A glutamate on a strand of the target, a bacterial BrnT family toxin, is the most distinctive residue of this site, because the starting 63-residue minibinder engages both its backbone and its charged side chain. Binding has not been measured, and every structure and outcome described here is computed.

Target sequence: MTFEWDEKKNAINKKKHGISFEMAVRVFLDEKRVEKLDLEHSTLEEERINIIGRVSDMLVLFVVATDRKGNTRIISARRAEKDEEEEYYENYDAR

Starting binder: QEPEEYLDIVVNEEQLARLRALFAREPEAQVAPPRPVQRKGGEVYSVRINRAARRELLAAIAQ

Folding the sequences together gives this model.
Amino acid sequence: MTFEWDEKKNAINKKKHGISFEMAVRVFLDEKRVEKLDLEHSTLEEERINIIGRVSDMLVLFVVATDRKGNTRIISARRAEKDEEEEYYENYDAR
Amino acid sequence: QEPEEYLDIVVNEEQLARLRALFAREPEAQVAPPRPVQRKGGEVYSVRINRAARRELLAAIAQ
């Protein structure tokens, strides 16, 4: 699995959300992460996936990525909101 | 279940009906029964699918 992103978007994301894409890719190391297919923004050529994953004891992220033929492109990343964090821990406890 | 083996999708009743036809042909595509979830604007369903089947599901829903 390889990761890529637009460095201009990374800079904007850091400024807006305080989260770098370098940090965001760590959600894929989380075996308890929740991955959701974004039906509205996915095509057969390029799938959009939302990931809720924990990158440290105190930080759960919501990451938007696309997957195109095994390449994972990070689009945006931010701290998970309360309902997203609850979804993460509900899935965590069920496993 | 490892997250690499499944994906969750949220679908309305019409999309769920199309997925049920697919699941009848390919039962392995469905990991768990649909679970209703409440959203503004009506009832929708969360469906956990086999990640390997995601392209077929996208094609089925796009119709």
């Amino acid at each position: 699995m390889t990761f890529e992103w637009d460095e201009k978007k990374n800079a904007i994301n850091k400024k807006k959300h305080g989260i770098s894409f370098e940090m965001a890719v760590r959600v894929f190391l989380d075996e308890k992460r929740v991955e959701k297919l974004d039906l509205e923004h996915s095509t057969l050529e390029e799938e959009r996936i939302n990931i809720i994953g924990r990158v440290s004891d105190m930080l759960v992220l919501f990451v938007v990525a696309t997957d195109r033929k095994g390449n994972t492109r990070i689009i945006s990343a931010r701290r998970a909101e309360k309902d997203e964090e609850e979804e993460y821990y509900e899935n965590y406890d069920a496993r | 279940q490892e997250p690499e083996e499944y994906l969750d999708i949220v679908v309305n009743e019409e999309q769920l009906a199309r997925l049920r036809a697919l699941f009848a042909r390919e039962p392995e595509a469905q990991v768990a029964p649909p679970r209703p979830v409440q959203r503004k604007g009506g009832e929708v369903y969360s469906v956990r699918i086999n990640r390997a089947a995601r392209r077929e599901l996208l094609a089925a829903i796009a119709q």

That glutamate is Glu35. The binder's first strand pairs with the backbone of target Glu35 and Leu37, while its second helix lies against the target loop carrying Leu39, Ser42, Leu44 and Glu47. Each candidate is built on the running best, initially the starting binder, and compared with it.

## Candidate 1: P3H

Modeling suggests that, upon P3H, the binder retains its affinity for the target. Binder Pro3, in the N-terminal loop, rests against target Glu31 and Arg33, whereas histidine only grazes Glu31. This packing therefore seems to contribute little. The substitution is not carried forward.

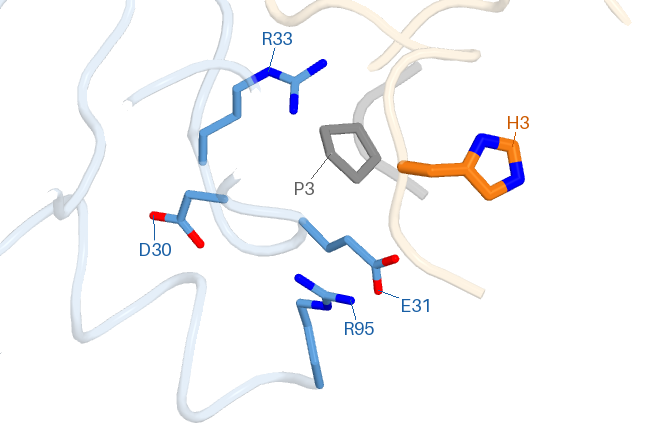
P3H, with the old side chain in gray, the new one in orange, and target Asp30, Glu31, Arg33 and Arg95 in blue. Dashes in these pictures mark polar contacts in a single prediction; only those that persist from model to model count as bonds in the text.

## Candidate 2: A52P

For this binder, A52P is predicted to hinder binding. Binder Ala52 lies in a loop and makes no lasting target contact, yet the proline variant cannot be placed reliably. Contacts do not explain this, though proline may distort the backbone leading into the second helix. Alanine stays.

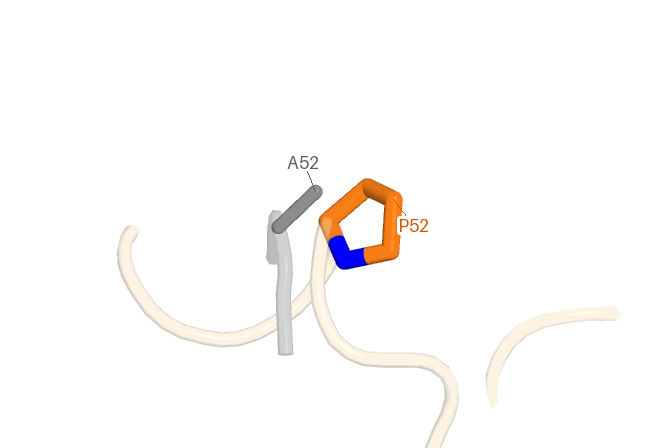
A52P, with no target residue near enough to be drawn.

## Candidate 3: L7F and I9K

Together, L7F and I9K probably leave the binder holding the target less tightly, according to the prediction. In the binder's first strand, Leu7 lies against target Glu35 and Leu37, and Ile9 against Leu37. With a larger ring and a charge in their places, the binding geometry becomes uncertain. Either substitution could be responsible, and neither is kept.

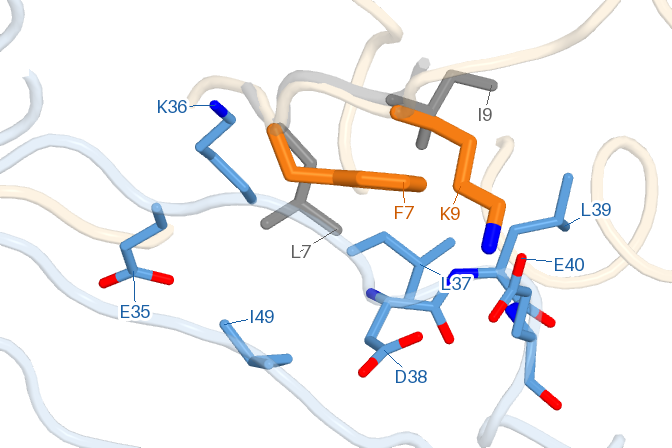
L7F and I9K laid onto the earlier design's pose, beside target Glu35 through Glu40 and Ile49.

## Candidate 4: L7F

With L7F alone in place, predicted binding is weaker than for the running best. The fit of binder Leu7 against target Glu35 and Leu37 gives way to a poorly defined complex. Phenylalanine is thus harmful even without I9K, perhaps because its rigid ring cannot occupy a space suited to leucine. Leu7 remains.

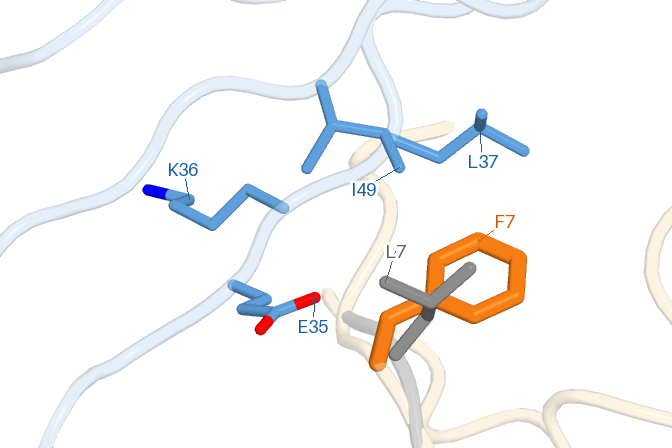
L7F laid onto the earlier design's pose, with target Glu35, Lys36, Leu37 and Ile49.

## Candidate 5: R48L

Introduced into the binder, R48L compromises the computed affinity. Arg48, on the binder's third strand, hydrogen-bonds to Asn91 in a target helix. A leucine side chain cannot form that bond, which may be why the variant finds no dependable placement. Arginine is retained.

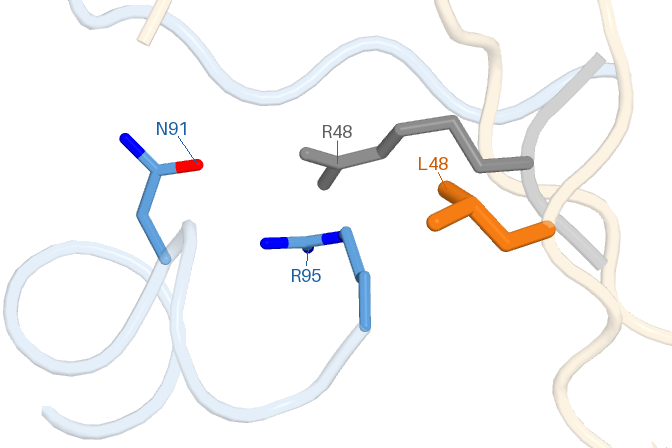
R48L, with target Asn91 and Arg95.

## Candidate 6: A59T

Modeling suggests that the binder's affinity is essentially unchanged by A59T. At this position in the second helix, alanine and threonine both just brush target Leu44, so the added methyl and hydroxyl apparently find nothing useful to do. The running best is unchanged.

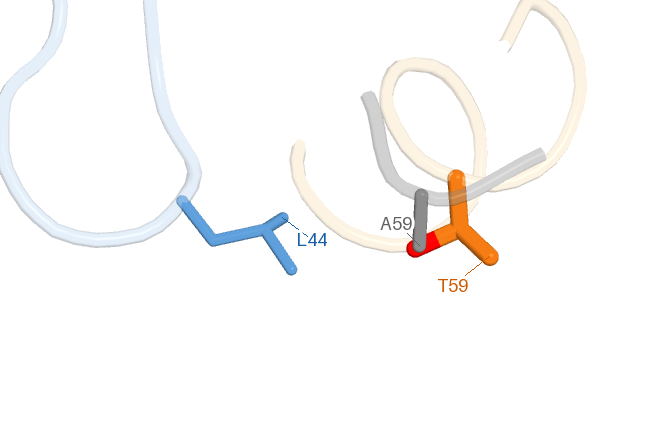
A59T, with target Leu44.

## Candidate 7: V10F

For this binder, V10F is expected to hinder binding. Val10, on the first strand, makes only glancing contact with target Leu39, and the phenylalanine variant has no well-defined bound position. With so little contact to lose, difficulty accommodating the ring is a plausible cause. The substitution is dropped.

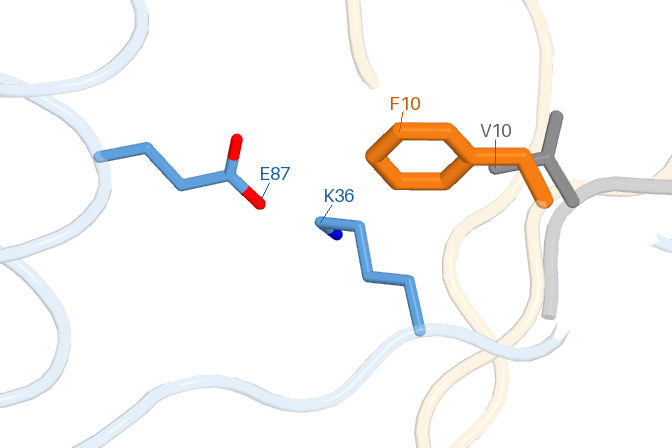
V10F, with target Lys36 and Glu87.

## Candidate 8: D8L

D8L probably leaves the modeled binder holding the target just as tightly. Like binder Asp8, leucine forms backbone hydrogen bonds with target Glu35 and Leu37 and leans on Lys36. Strands pair through their main chains, which likely explains why such different side chains serve equally well. Asp8 stays.

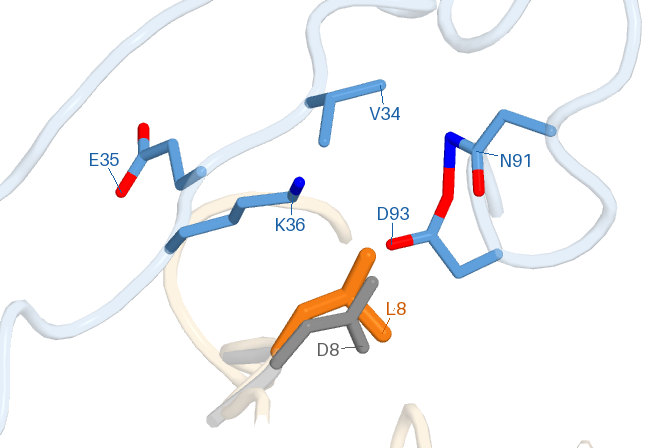
D8L, with target Val34, Glu35, Lys36, Asn91 and Asp93.

## Candidate 9: A59D

With A59D in place, computed binding is weaker than for the running best. Binder Ala59 only skims target Leu44, but with aspartate the complex is no longer predicted reliably. Since threonine is tolerated, the trouble may be a negative charge near a leucine in an already acidic loop. Alanine is kept.

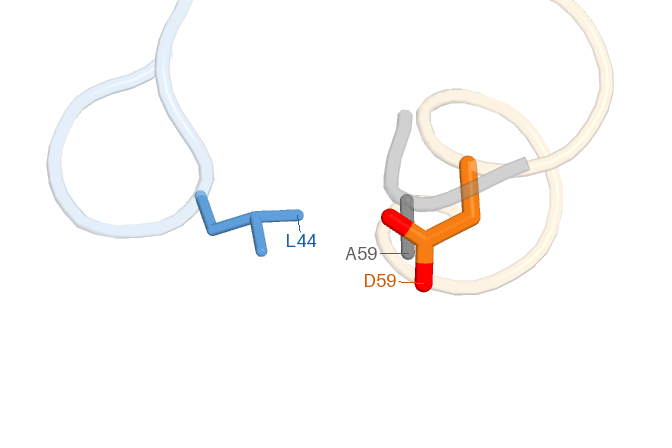
A59D, with target Leu44.

## Candidate 10: A62K

Introduced into the binder, A62K improves the predicted affinity. Ala62, at the end of the second helix, has no consistent target contact, whereas lysine hydrogen-bonds to the backbone of target Leu39, Glu40 and Ser42. Its long side chain presumably delivers an amino group to the carbonyl oxygens of this loop. This candidate becomes the running best.

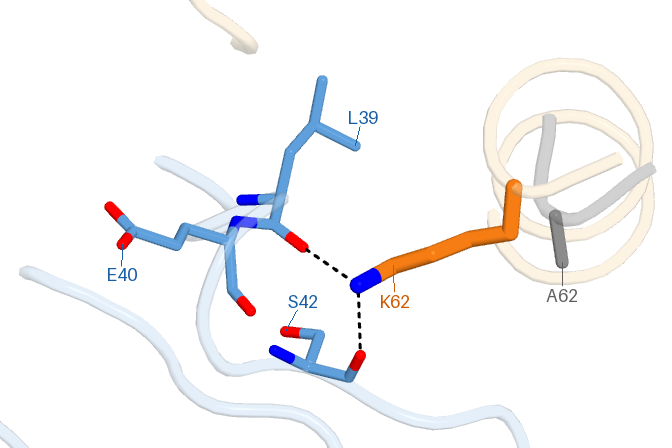
A62K, with target Leu39, Glu40 and Ser42.

## Candidate 11: D8R and R54K

Modeling suggests that, upon D8R and R54K, the binder loses affinity. Binder Asp8 pairs with the target strand, against Lys36 and near the like-charged Glu87, while Arg54 in the second helix forms a salt bridge with target Glu47. The variant's placement is uncertain. Arginine at position 8 might repel Lys36, or the shorter lysine might bridge to Glu47 less well, but the effects are not separated. Neither substitution is kept.

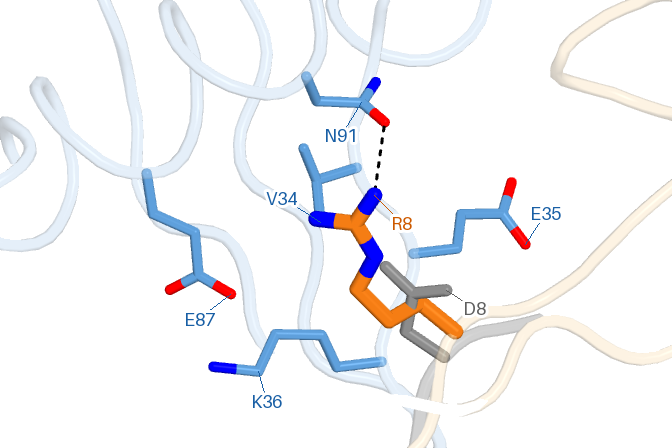
D8R, with target Val34, Glu35, Lys36, Glu87 and Asn91.

## Candidate 12: R51T

For this binder, R51T is predicted to impair binding. Arg51 reaches from a binder loop to form a salt bridge with target Glu35. Threonine is short and neutral, and the variant lacks a convincing bound arrangement, suggesting that this charge pair helps anchor the interface. Arg51 remains.

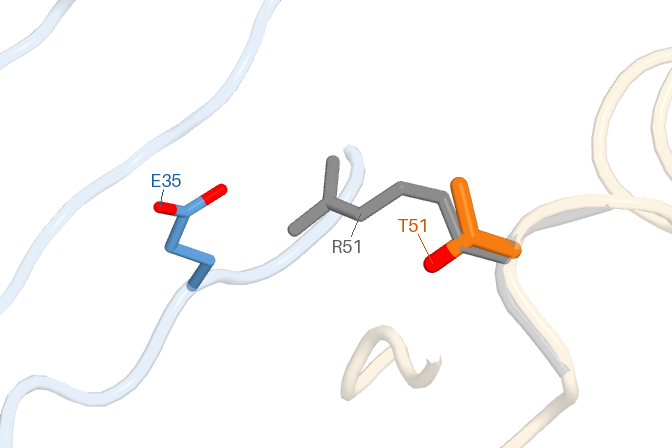
R51T laid onto the earlier design's pose, with target Glu35.

## Candidate 13: Q15W

Q15W probably loosens the binder's hold on the target, as modeled. Gln15, in the first helix, lies at the fringe of target Leu39. Tryptophan could in principle cover a leucine, but no reliable complex emerges, possibly because the indole is too bulky here. Glutamine is retained.

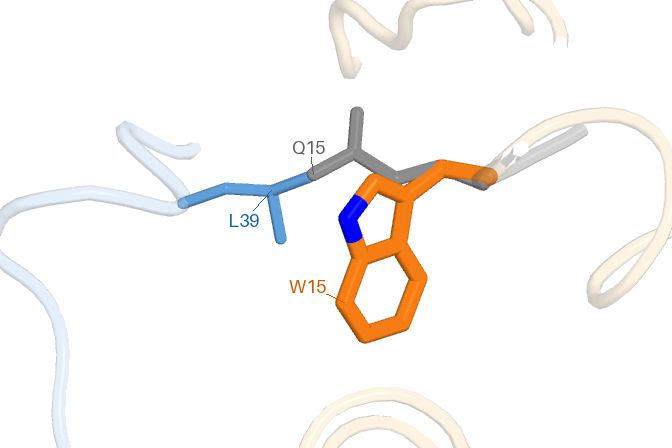
Q15W laid onto the earlier design's pose, with target Leu39.

## Candidate 14: R39K

With R39K in place, predicted binding is about the same as for the running best. Binder Arg39, in a loop, sits near the similarly charged target Lys36, while lysine makes no persistent contact. Any relief of repulsion seems too small to matter, and Arg39 stays.

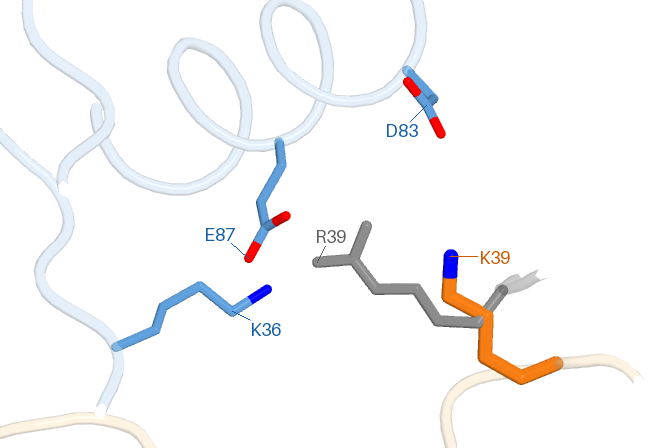
R39K, with target Lys36, Asp83 and Glu87.

## Candidate 15: L7F

Introduced into the binder that now carries Lys62, L7F severely compromises the computed affinity. Here binder Leu7 nestles against target Glu35 and Ile49, and phenylalanine again leaves the complex ill-defined. The hydrogen bonds from Lys62 apparently cannot compensate for a poor fit on the strand. Leucine is kept.

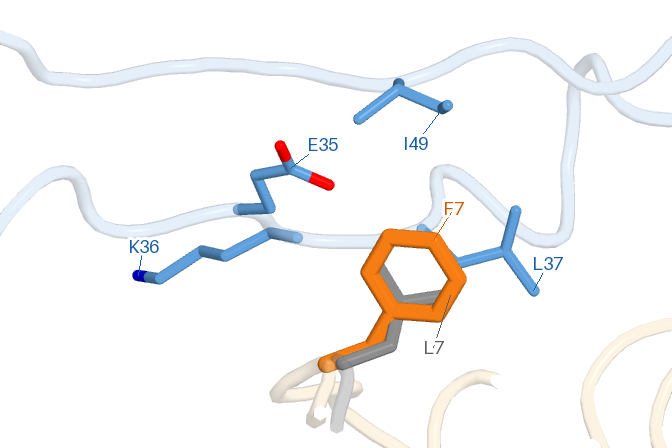
L7F, with target Glu35, Lys36, Leu37 and Ile49.

## Candidate 16: E2S

Modeling suggests that, upon E2S, the binder gains affinity. Neither glutamate nor serine at this loop position stays in contact with the target, and binder Arg55 loses its hydrogen bond to the backbone of target Leu44. The contacts do not explain the gain, although removing a negative charge may ease long-range repulsion from an acidic site. E2S joins A62K in the running best.

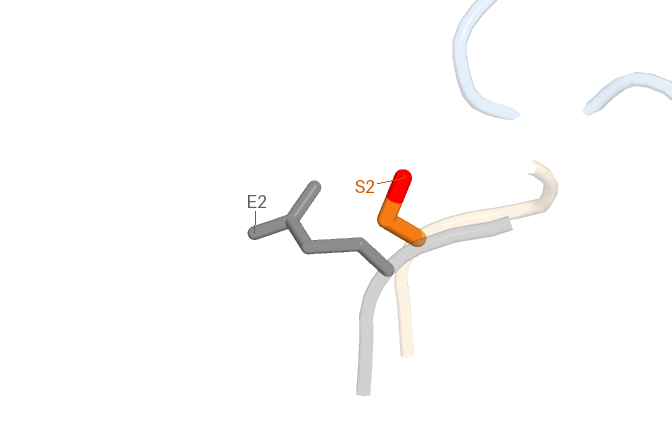
E2S, with no target residue near enough to be drawn.

## Candidate 17: V10D

For this binder, V10D is predicted to help binding. Binder Val10 only grazes target Lys36 and Leu39, whereas aspartate forms a salt bridge with Lys36. It also lies near the like-charged target Glu87, but binder Arg39 now bridges to that glutamate, which may offset the repulsion. Given the result with phenylalanine, the position seems to suit a small acidic side chain. V10D is carried forward.

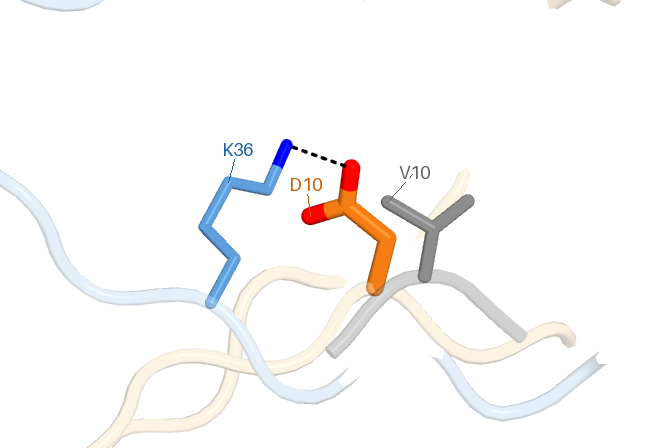
V10D, with target Lys36.

## Candidate 18: I9V and L57V

Together, I9V and L57V probably leave the modeled binder holding the target more tightly. On the first strand, Val9 preserves isoleucine's packing against target Leu37 and Leu39. In the second helix, Leu57 lightly touches both leucines and Val57 only Leu37, while neighboring Leu58 regains contact with target Glu47. The smaller side chains may let the helix settle more closely, but neither can be credited alone. Both are kept.

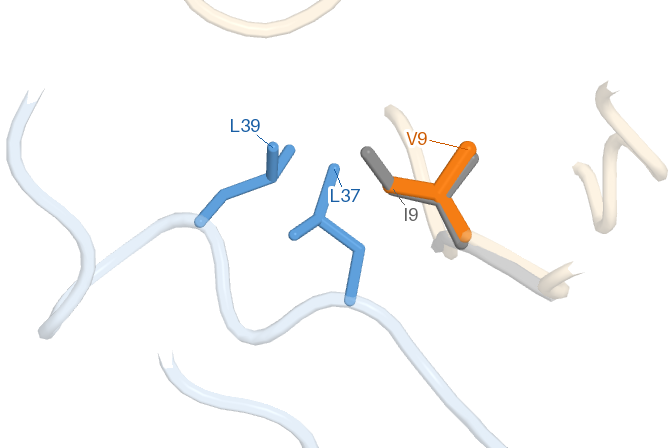
I9V, with target Leu37 and Leu39.

## The final design and what the target favors

The best design overall is candidate 18, which carries E2S, I9V, V10D, L57V and A62K. It ranks far above the starting binder in predicted binding, and its interface is modeled with confidence.

Final binder: QSPEEYLDVDVNEEQLARLRALFAREPEAQVAPPRPVQRKGGEVYSVRINRAARREVLAAIKQ

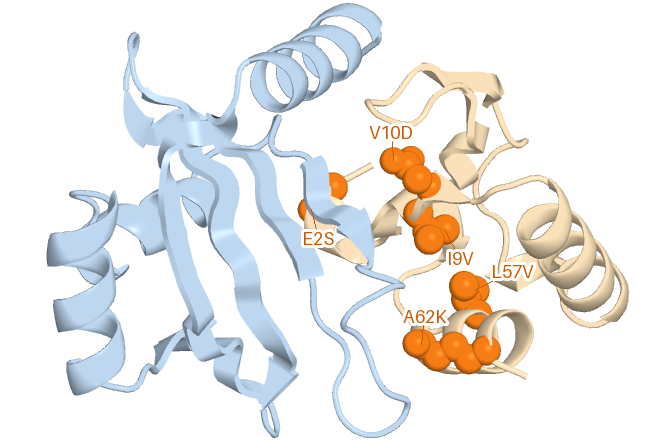
The whole final complex, with the target in pale blue, the binder in pale orange, and side chains that differ from the start as orange spheres.

The predictions favor a binder strand that pairs with target Glu35 and Leu37 through the backbone of position 8, where aspartate and leucine both serve. Aliphatic residues flank it, with binder Leu7 against target Glu35 and Ile49, and Val9 against target Leu37 and Leu39. From the second helix, Leu58 and Ile61 cover those same two leucines, and Lys62 donates hydrogen bonds to the backbone of target Leu39 and Ser42.

Around this core, the predictions favor complementary charges, most clearly binder Arg51 opposite target Glu35 and binder Asp10 opposite target Lys36. Binder Arg48 is preferred to leucine, although its bond to target Asn91 is not among the final contacts. The final model also pairs binder Arg54 with target Glu47 and Asp67, Arg55 with Glu47, Arg35 with Glu90, Arg39 with Glu87 and Lys40 with Glu81, and binder Tyr6 hydrogen-bonds to target Arg95. The individual worth of these contacts is untested.

The predictions argue against aromatic bulk at binder positions 7, 10 and 15, proline at 52, aspartate at 59, and giving up the arginines at 48 and 51. What they favor is a paired strand with compact aliphatic packing, surrounded mainly by long basic side chains that reach the target's acidic residues and loop backbone.